# Mutational analysis of a minibinder against an SCP2 domain-containing protein

The target is an SCP2 domain-containing protein from Hyphomicrobiales.

Target sequence: MTPSPDATDDAVTRAFAGLPALLDEAPRLVARGRLLDCDCLIGPMARPFHAAIRAGRIVELAPSPVLMRSWRFSYRATPQAWSAYWQAEPKPGWHDLLALTKRGEAVLEGDLHPFMAHLQYFKDLLALPRQHFAAAVS

Starting binder sequence: GKRKKLRFRIRLTFDPGEDLKEIFKDFDVEIESDNVVTVTLRYDVKEDVDEDEVREIARENMEQFGEDKLGEFDHERIN

All structures and binding effects are computational predictions, not experimental measurements.

## 1. L41F + Q64R

L41F + L41's helical partner mutation Q64R leaves a predicted weaker binder than the starting design, which remains the template (the best design so far). On strand 3, Phe41 packs against target Met116 and Ala117, which leucine only grazes. On helix 2, Arg64 trades a hydrogen bond to target Lys123 for a salt bridge with Asp96, but brings positive charge near that lysine. This repulsion, or the loss of binder Arg3's salt bridge to target Asp37, may outweigh the added packing.

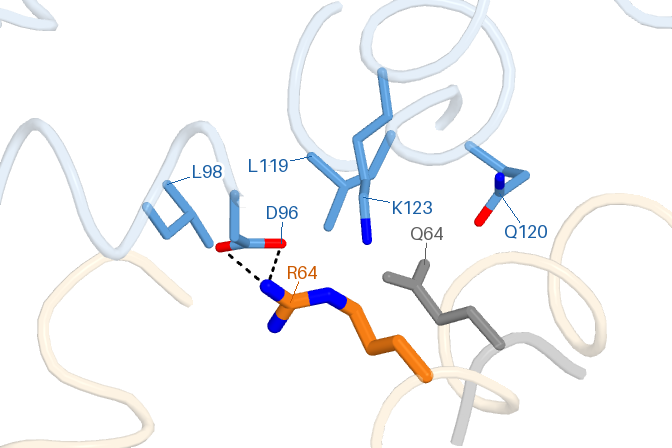
Q64R near target Asp96 and Lys123, with the old side chain gray, the new one orange and target residues blue. Here and below, any dashes link polar atoms that lie close in one sampled model; the text follows the consensus of the predictions, so the two can differ.

## 2. K25E + R42E

The predicted binding call for K25E + R42E is a gain, and this mutant becomes the template. Loop residue Glu25 forms a salt bridge with target Lys102, replacing both a like-charged lysine and the bridge from binder Glu22. On strand 3, Glu42 preserves arginine's hydrogen bond and packing with target His113. Better charge complementarity is a plausible cause.

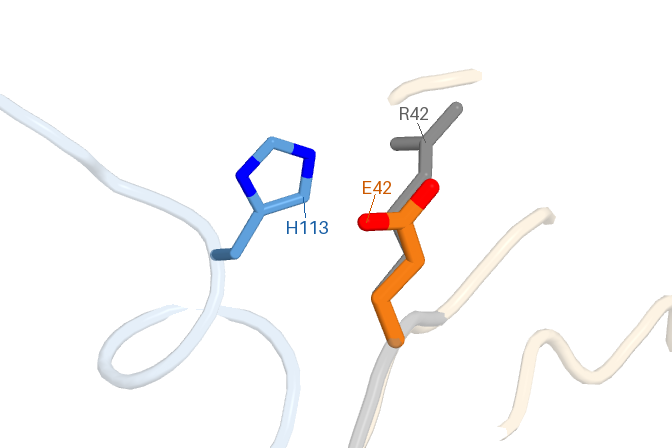
R42E beside target His113.

## 3. E53I + E60Q

The expected effect of E53I + E60Q on affinity is strongly detrimental, so the template stands. On helix 2, Ile53 gives up glutamate's salt bridge to target Arg34 and its packing on Arg34 and Leu35. Position 60 makes little contact either way. Removing acids near target Arg32 and Arg34 probably costs electrostatic attraction.

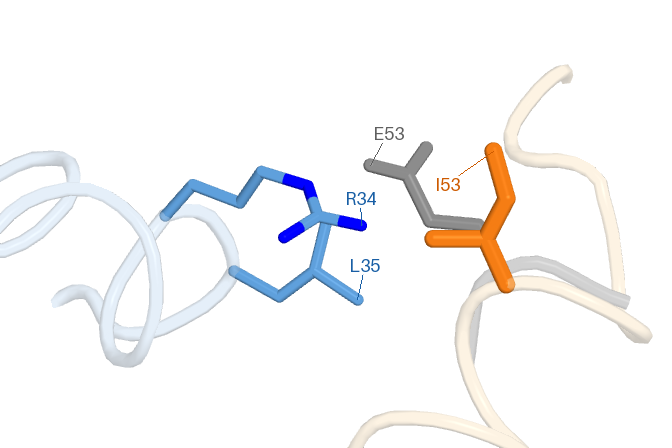
E53I beside target Arg34 and Leu35.

## 4. R3Y + V45F

The binder bearing R3Y + V45F is predicted to stick far worse than the template and is discarded. In the template, Arg3 on strand 1 pairs with target Asp37, and Val45 on strand 3 brushes target Leu35. Tyrosine cannot supply that charge, but the mutant has no reliable bound structure, so any explanation is tentative.

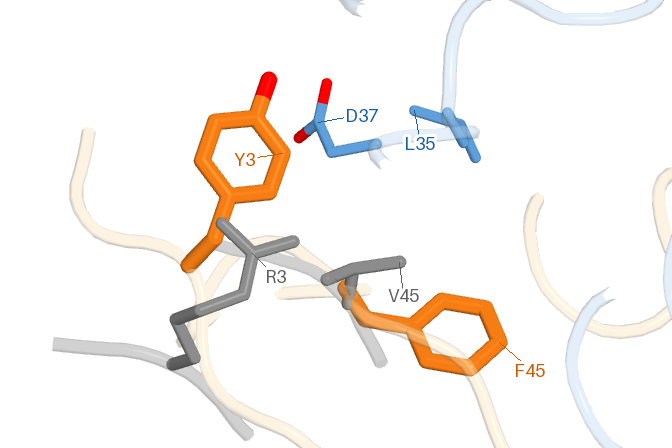
R3Y + V45F laid onto the template's pose, near target Leu35 and Asp37.

## 5. F27L + E42D

F27L + E42D leaves a binder modelled as weaker, and is not kept. In the loop, Leu27 retains phenylalanine's contact with target Met116 but exchanges Leu119 for Leu98. The shorter Asp42 still packs on target His113, without the hydrogen bond. Binder Glu25 also loses its bridge to target Lys102, so weaker polar pairing may be responsible.

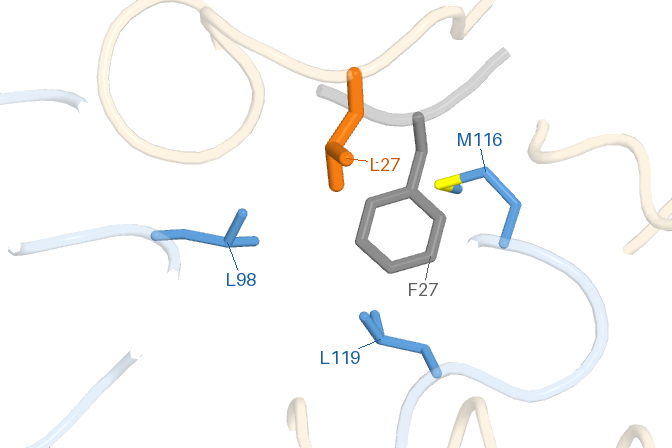
F27L among target Leu98, Met116 and Leu119.

## 6. R3K + I57E

The computed binding call for R3K + I57E is a loss, and the template is retained. Lys3 preserves the bridge to target Asp37. On helix 2, Glu57 replaces isoleucine's packing on target Arg34 with a salt bridge, while binder Val49 and Glu53 lose their packing on target Leu35. An extra ion pair thus does not guarantee improvement, perhaps because a charge beside leucine is costly to desolvate.

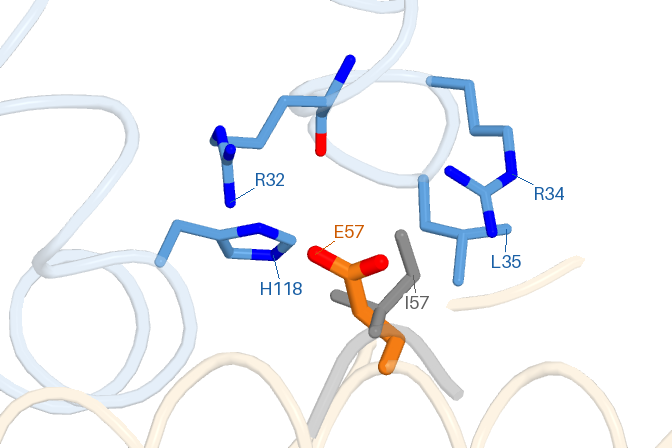
I57E near target Arg34 and Leu35.

## 7. D15E + E25K

For D15E + E25K, the predicted effect on affinity is detrimental, and neither mutation is carried forward. Loop position 15 has no persistent target contact with either acid. Restoring Lys25 removes the salt bridge to target Lys102, which supports a preference for negative charge here.

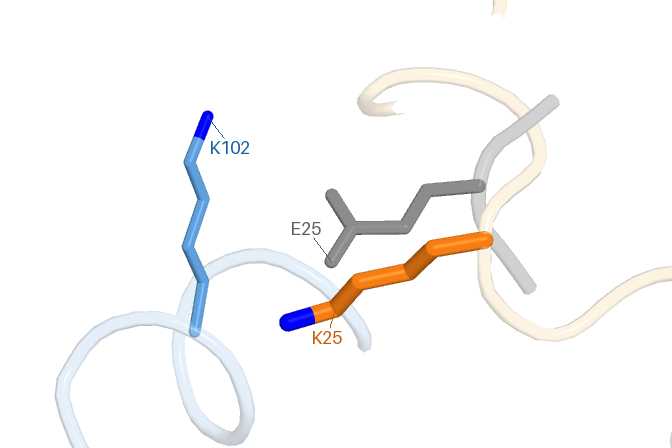
E25K beside target Lys102.

## 8. D26Y + Q64E

The binder bearing D26Y + Q64E is expected to stick better than the template and replaces it. Whereas Asp26 packs only on target Leu98, Tyr26 extends from the loop across Leu98, Leu108 and Met116 and hydrogen-bonds to Thr101. An aromatic ring with a hydroxyl suits this nonpolar patch with a polar edge. Glu64 loses glutamine's hydrogen bond to target Lys123, making tyrosine the likelier contributor, although it is not tested alone.

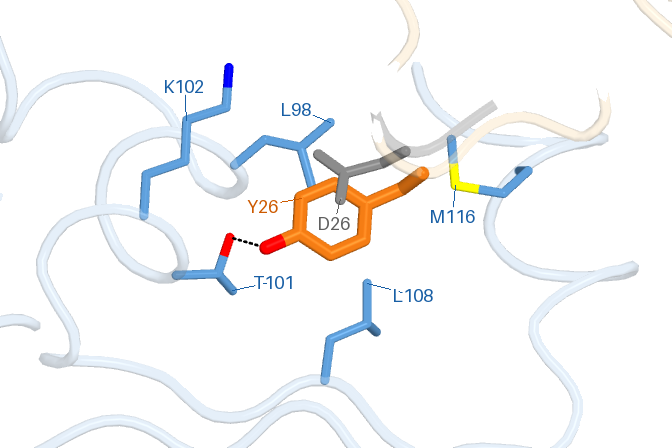
D26Y among target Leu98, Thr101, Leu108 and Met116.

## 9. F27Y + I57A

F27Y + I57A yields a predicted stronger binder, which becomes the template. Tyr27 keeps target Met116 but loses Leu119, and Ala57 gives up most of isoleucine's contact with target Arg34 and Leu35. Elsewhere, binder Tyr26 reaches target Leu112, binder Asp28 hydrogen-bonds to target His113, and binder Arg3 packs on target Asp37. The benefit may be indirect, with the binder settling more closely at these sites.

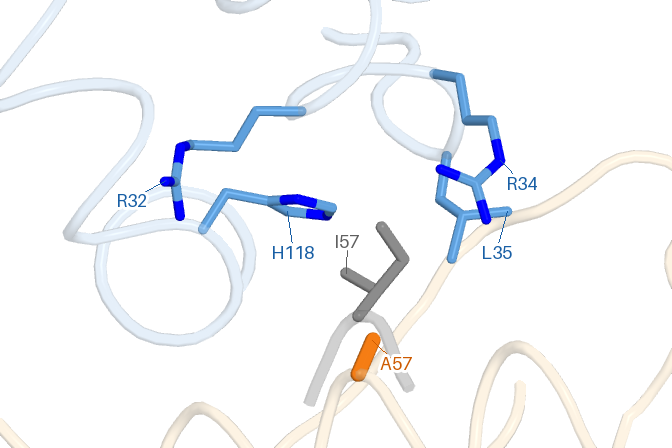
I57A near target Arg34 and Leu35.

## 10. V49I + A57Y

The predicted binding call for V49I + A57Y is a large loss, leaving the template unchanged. Loop residue Ile49, like valine, only skims target Leu35. Tyr57 reaches far beyond alanine, packing along target Arg32 to Leu35 and hydrogen-bonding to His118 and the Arg32 backbone. However, binder Tyr26 loses target Leu112, and binder Glu22 loses its backbone hydrogen bond with target Lys102. The bulky ring may gain local contact at the expense of fit elsewhere.

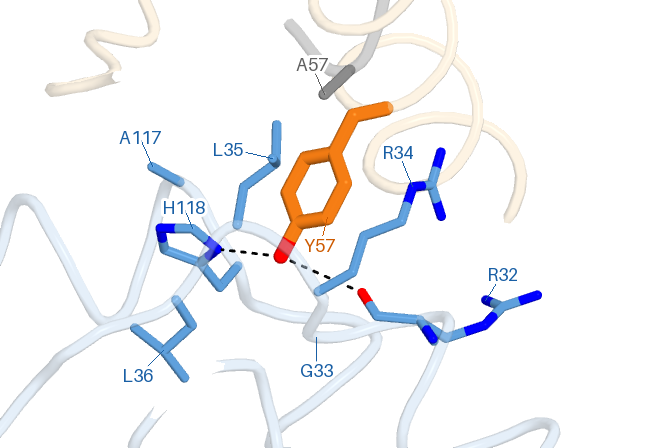
A57Y near target Arg32, Arg34, Leu35 and His118.

## 11. R3Q + N61V

The modelled effect of R3Q + N61V on affinity is strongly detrimental, and the pair is dropped. Neutral Gln3 loses the salt bridge and packing with target Asp37. On helix 2, valine cannot reproduce the hydrogen bonds from the Asn61 amide to the backbone of target Met116 and Ala117. Either loss could account for the result.

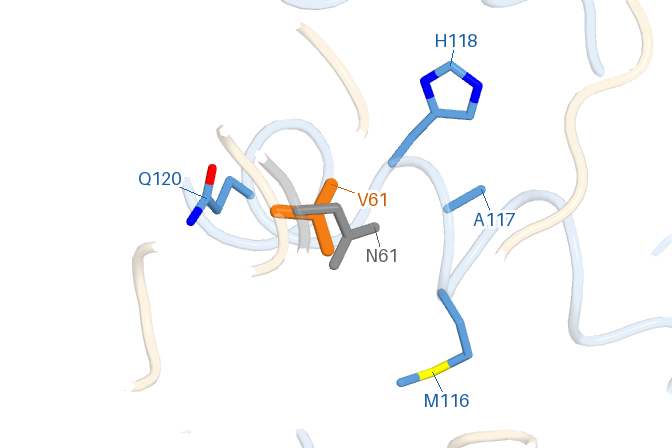
N61V near target Met116 and Ala117.

## 12. E22Y + K46N

The binder bearing E22Y + K46N is predicted to stick about as well as the template, which is kept. On helix 1, Tyr22 retains the backbone hydrogen bond with target Lys102 and substitutes packing for glutamate's salt bridge, apparently an even exchange. On strand 3, Asn46 loses only a marginal contact with target Asp37.

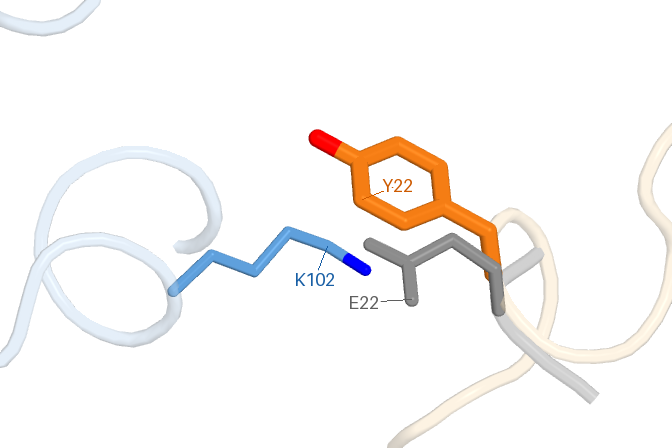
E22Y beside target Lys102.

## 13. Y26D + Y27F

Y26D + Y27F leaves a much weaker binder in the prediction, so both tyrosines stay. Asp26 loses the hydrogen bond to target Thr101 and nearly all of tyrosine's packing. The binder shifts, and Phe27 spreads from target Met116 onto Leu108, Leu112 and Phe115. This neighboring ring appears unable to compensate for the one removed.

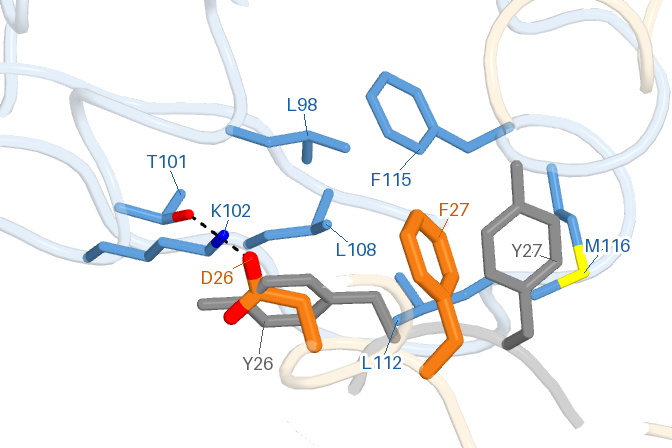
Y26D + Y27F near target Thr101, Leu108, Leu112, Phe115 and Met116.

## 14. Y26I + E53Q

The computed binding call for Y26I + E53Q is a large loss, and the mutant is set aside. Of tyrosine's target partners, Ile26 keeps only Leu98, suggesting that hydrophobicity without reach is insufficient. Gln53 resembles glutamate in shape but loses the bridge to target Arg34 and the packing on Leu35. Their separate costs are unresolved.

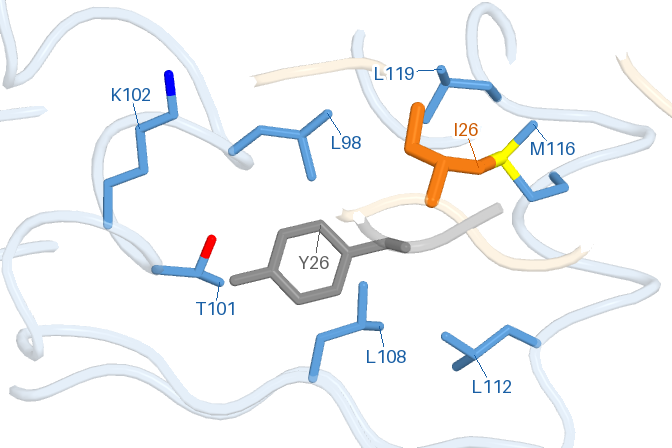
Y26I near target Leu98, Thr101, Leu108 and Leu112.

## 15. E22Q + Y26R

For E22Q + Y26R, the expected effect on affinity is strongly detrimental, and the template remains. Gln22 loses both the salt bridge and the backbone hydrogen bond with target Lys102. Arg26 still hydrogen-bonds to target Thr101 and packs on Met116, but no longer covers the surrounding leucines. A flexible, charged chain seems a poor substitute for the ring.

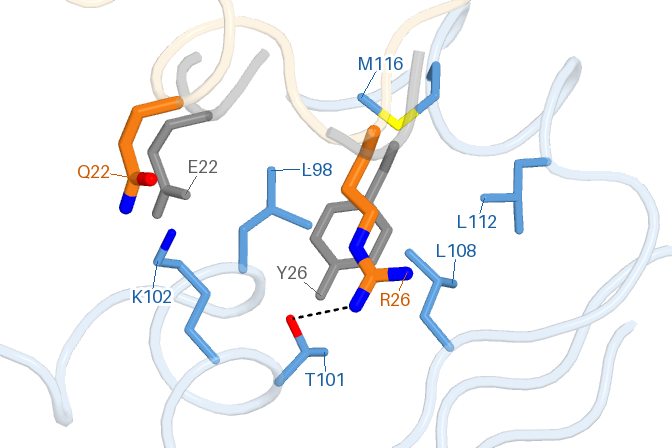
Y26R, from E22Q + Y26R, near target Leu98, Thr101 and Met116.

## 16. D28H + E42T

The binder bearing D28H + E42T is modelled to stick far worse than the template and is not adopted. In the loop, His28 loses aspartate's hydrogen bond and packing with target His113. Thr42 packs on that histidine, as glutamate does. The contacts point toward position 28, although both mutations remove an acid beside His113.

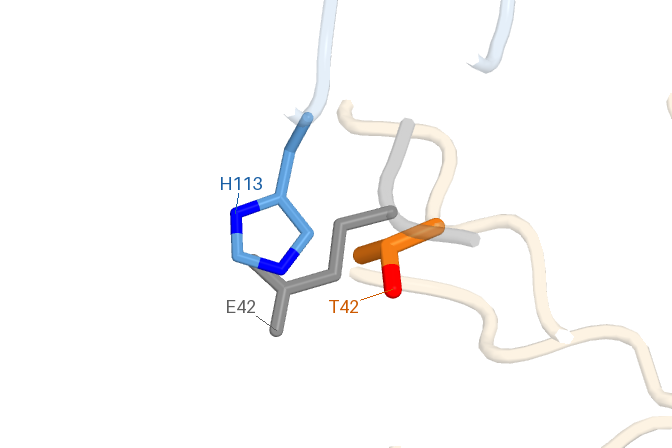
E42T beside target His113.

## 17. E42N + E53W

E42N + E53W leaves a predicted weaker binder, so the template is retained. Asn42 keeps the packing on target His113 and adds a hydrogen bond. Despite its size, Trp53 makes little contact with target Arg34 or Leu35, and the lost salt bridge to Arg34 is the likelier cause.

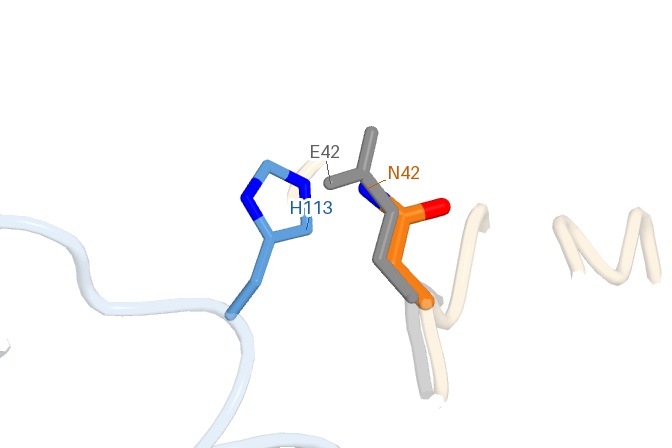
E42N beside target His113.

## 18. Y26E + T38I

The predicted binding call for Y26E + T38I is a large loss, and neither mutation is kept. Position 38 on strand 3 has no lasting target contact before or after. Glu26 keeps target Leu98 and the hydrogen bond to Thr101, but loses Leu108, Leu112 and Met116. The hydrogen bond therefore seems insufficient without tyrosine's broad packing.

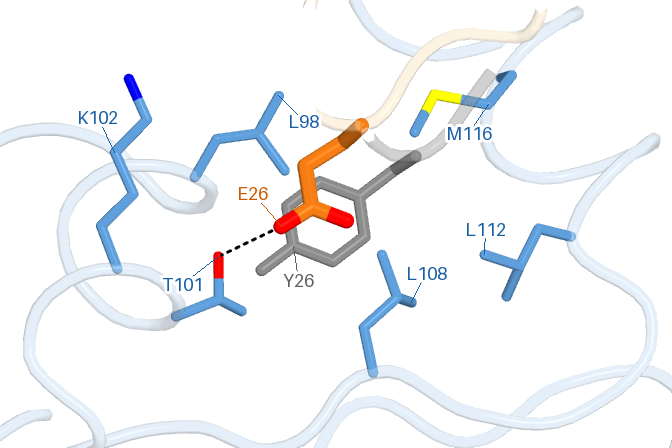
Y26E near target Leu98, Thr101, Leu108, Leu112 and Met116.

## Overall best design and target preferences

The best design is mutant 9, which carries K25E + D26Y + F27Y + R42E + I57A + Q64E. It is predicted to bind far better than the starting design, with a confidently modelled interface.

Final binder sequence: GKRKKLRFRIRLTFDPGEDLKEIFEYYDVEIESDNVVTVTLEYDVKEDVDEDEVREAARENMEEFGEDKLGEFDHERIN

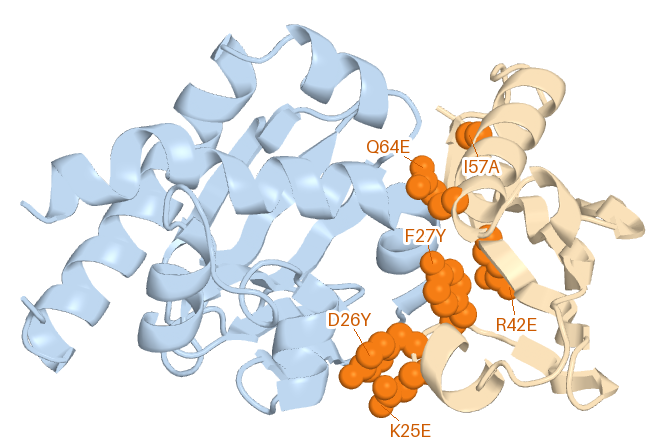
The final complex, with the target pale blue, the binder pale orange and side chains that differ from the start as orange spheres.

The predictions favor tyrosine at binder position 26, covering target Leu98, Leu108, Leu112 and Met116 while hydrogen-bonding to Thr101. Every mutant replacing it fares much worse, though each carries a second mutation. Binder Tyr27 and Tyr43 extend the packing over target Met116, Ala117 and His118.

Around this patch, the favored binder residues are complementary and polar: Arg3 for target Asp37, Glu53 for target Arg34, Asp28 and Glu42 for target His113, and Asn61 for the backbone of target Met116 and Ala117. Binder Asp44 also pairs with target Arg72 but is never varied. Near target Lys102, an acid is favored at binder position 25, while position 22 accepts glutamate or tyrosine.

The predictions disfavor removing the charge at binder positions 3 and 53, placing positive charge near target Lys102 or Lys123, and putting a bulky or acidic side chain at binder position 57, where the best design has alanine. New contacts generally fail to help when they displace established ones.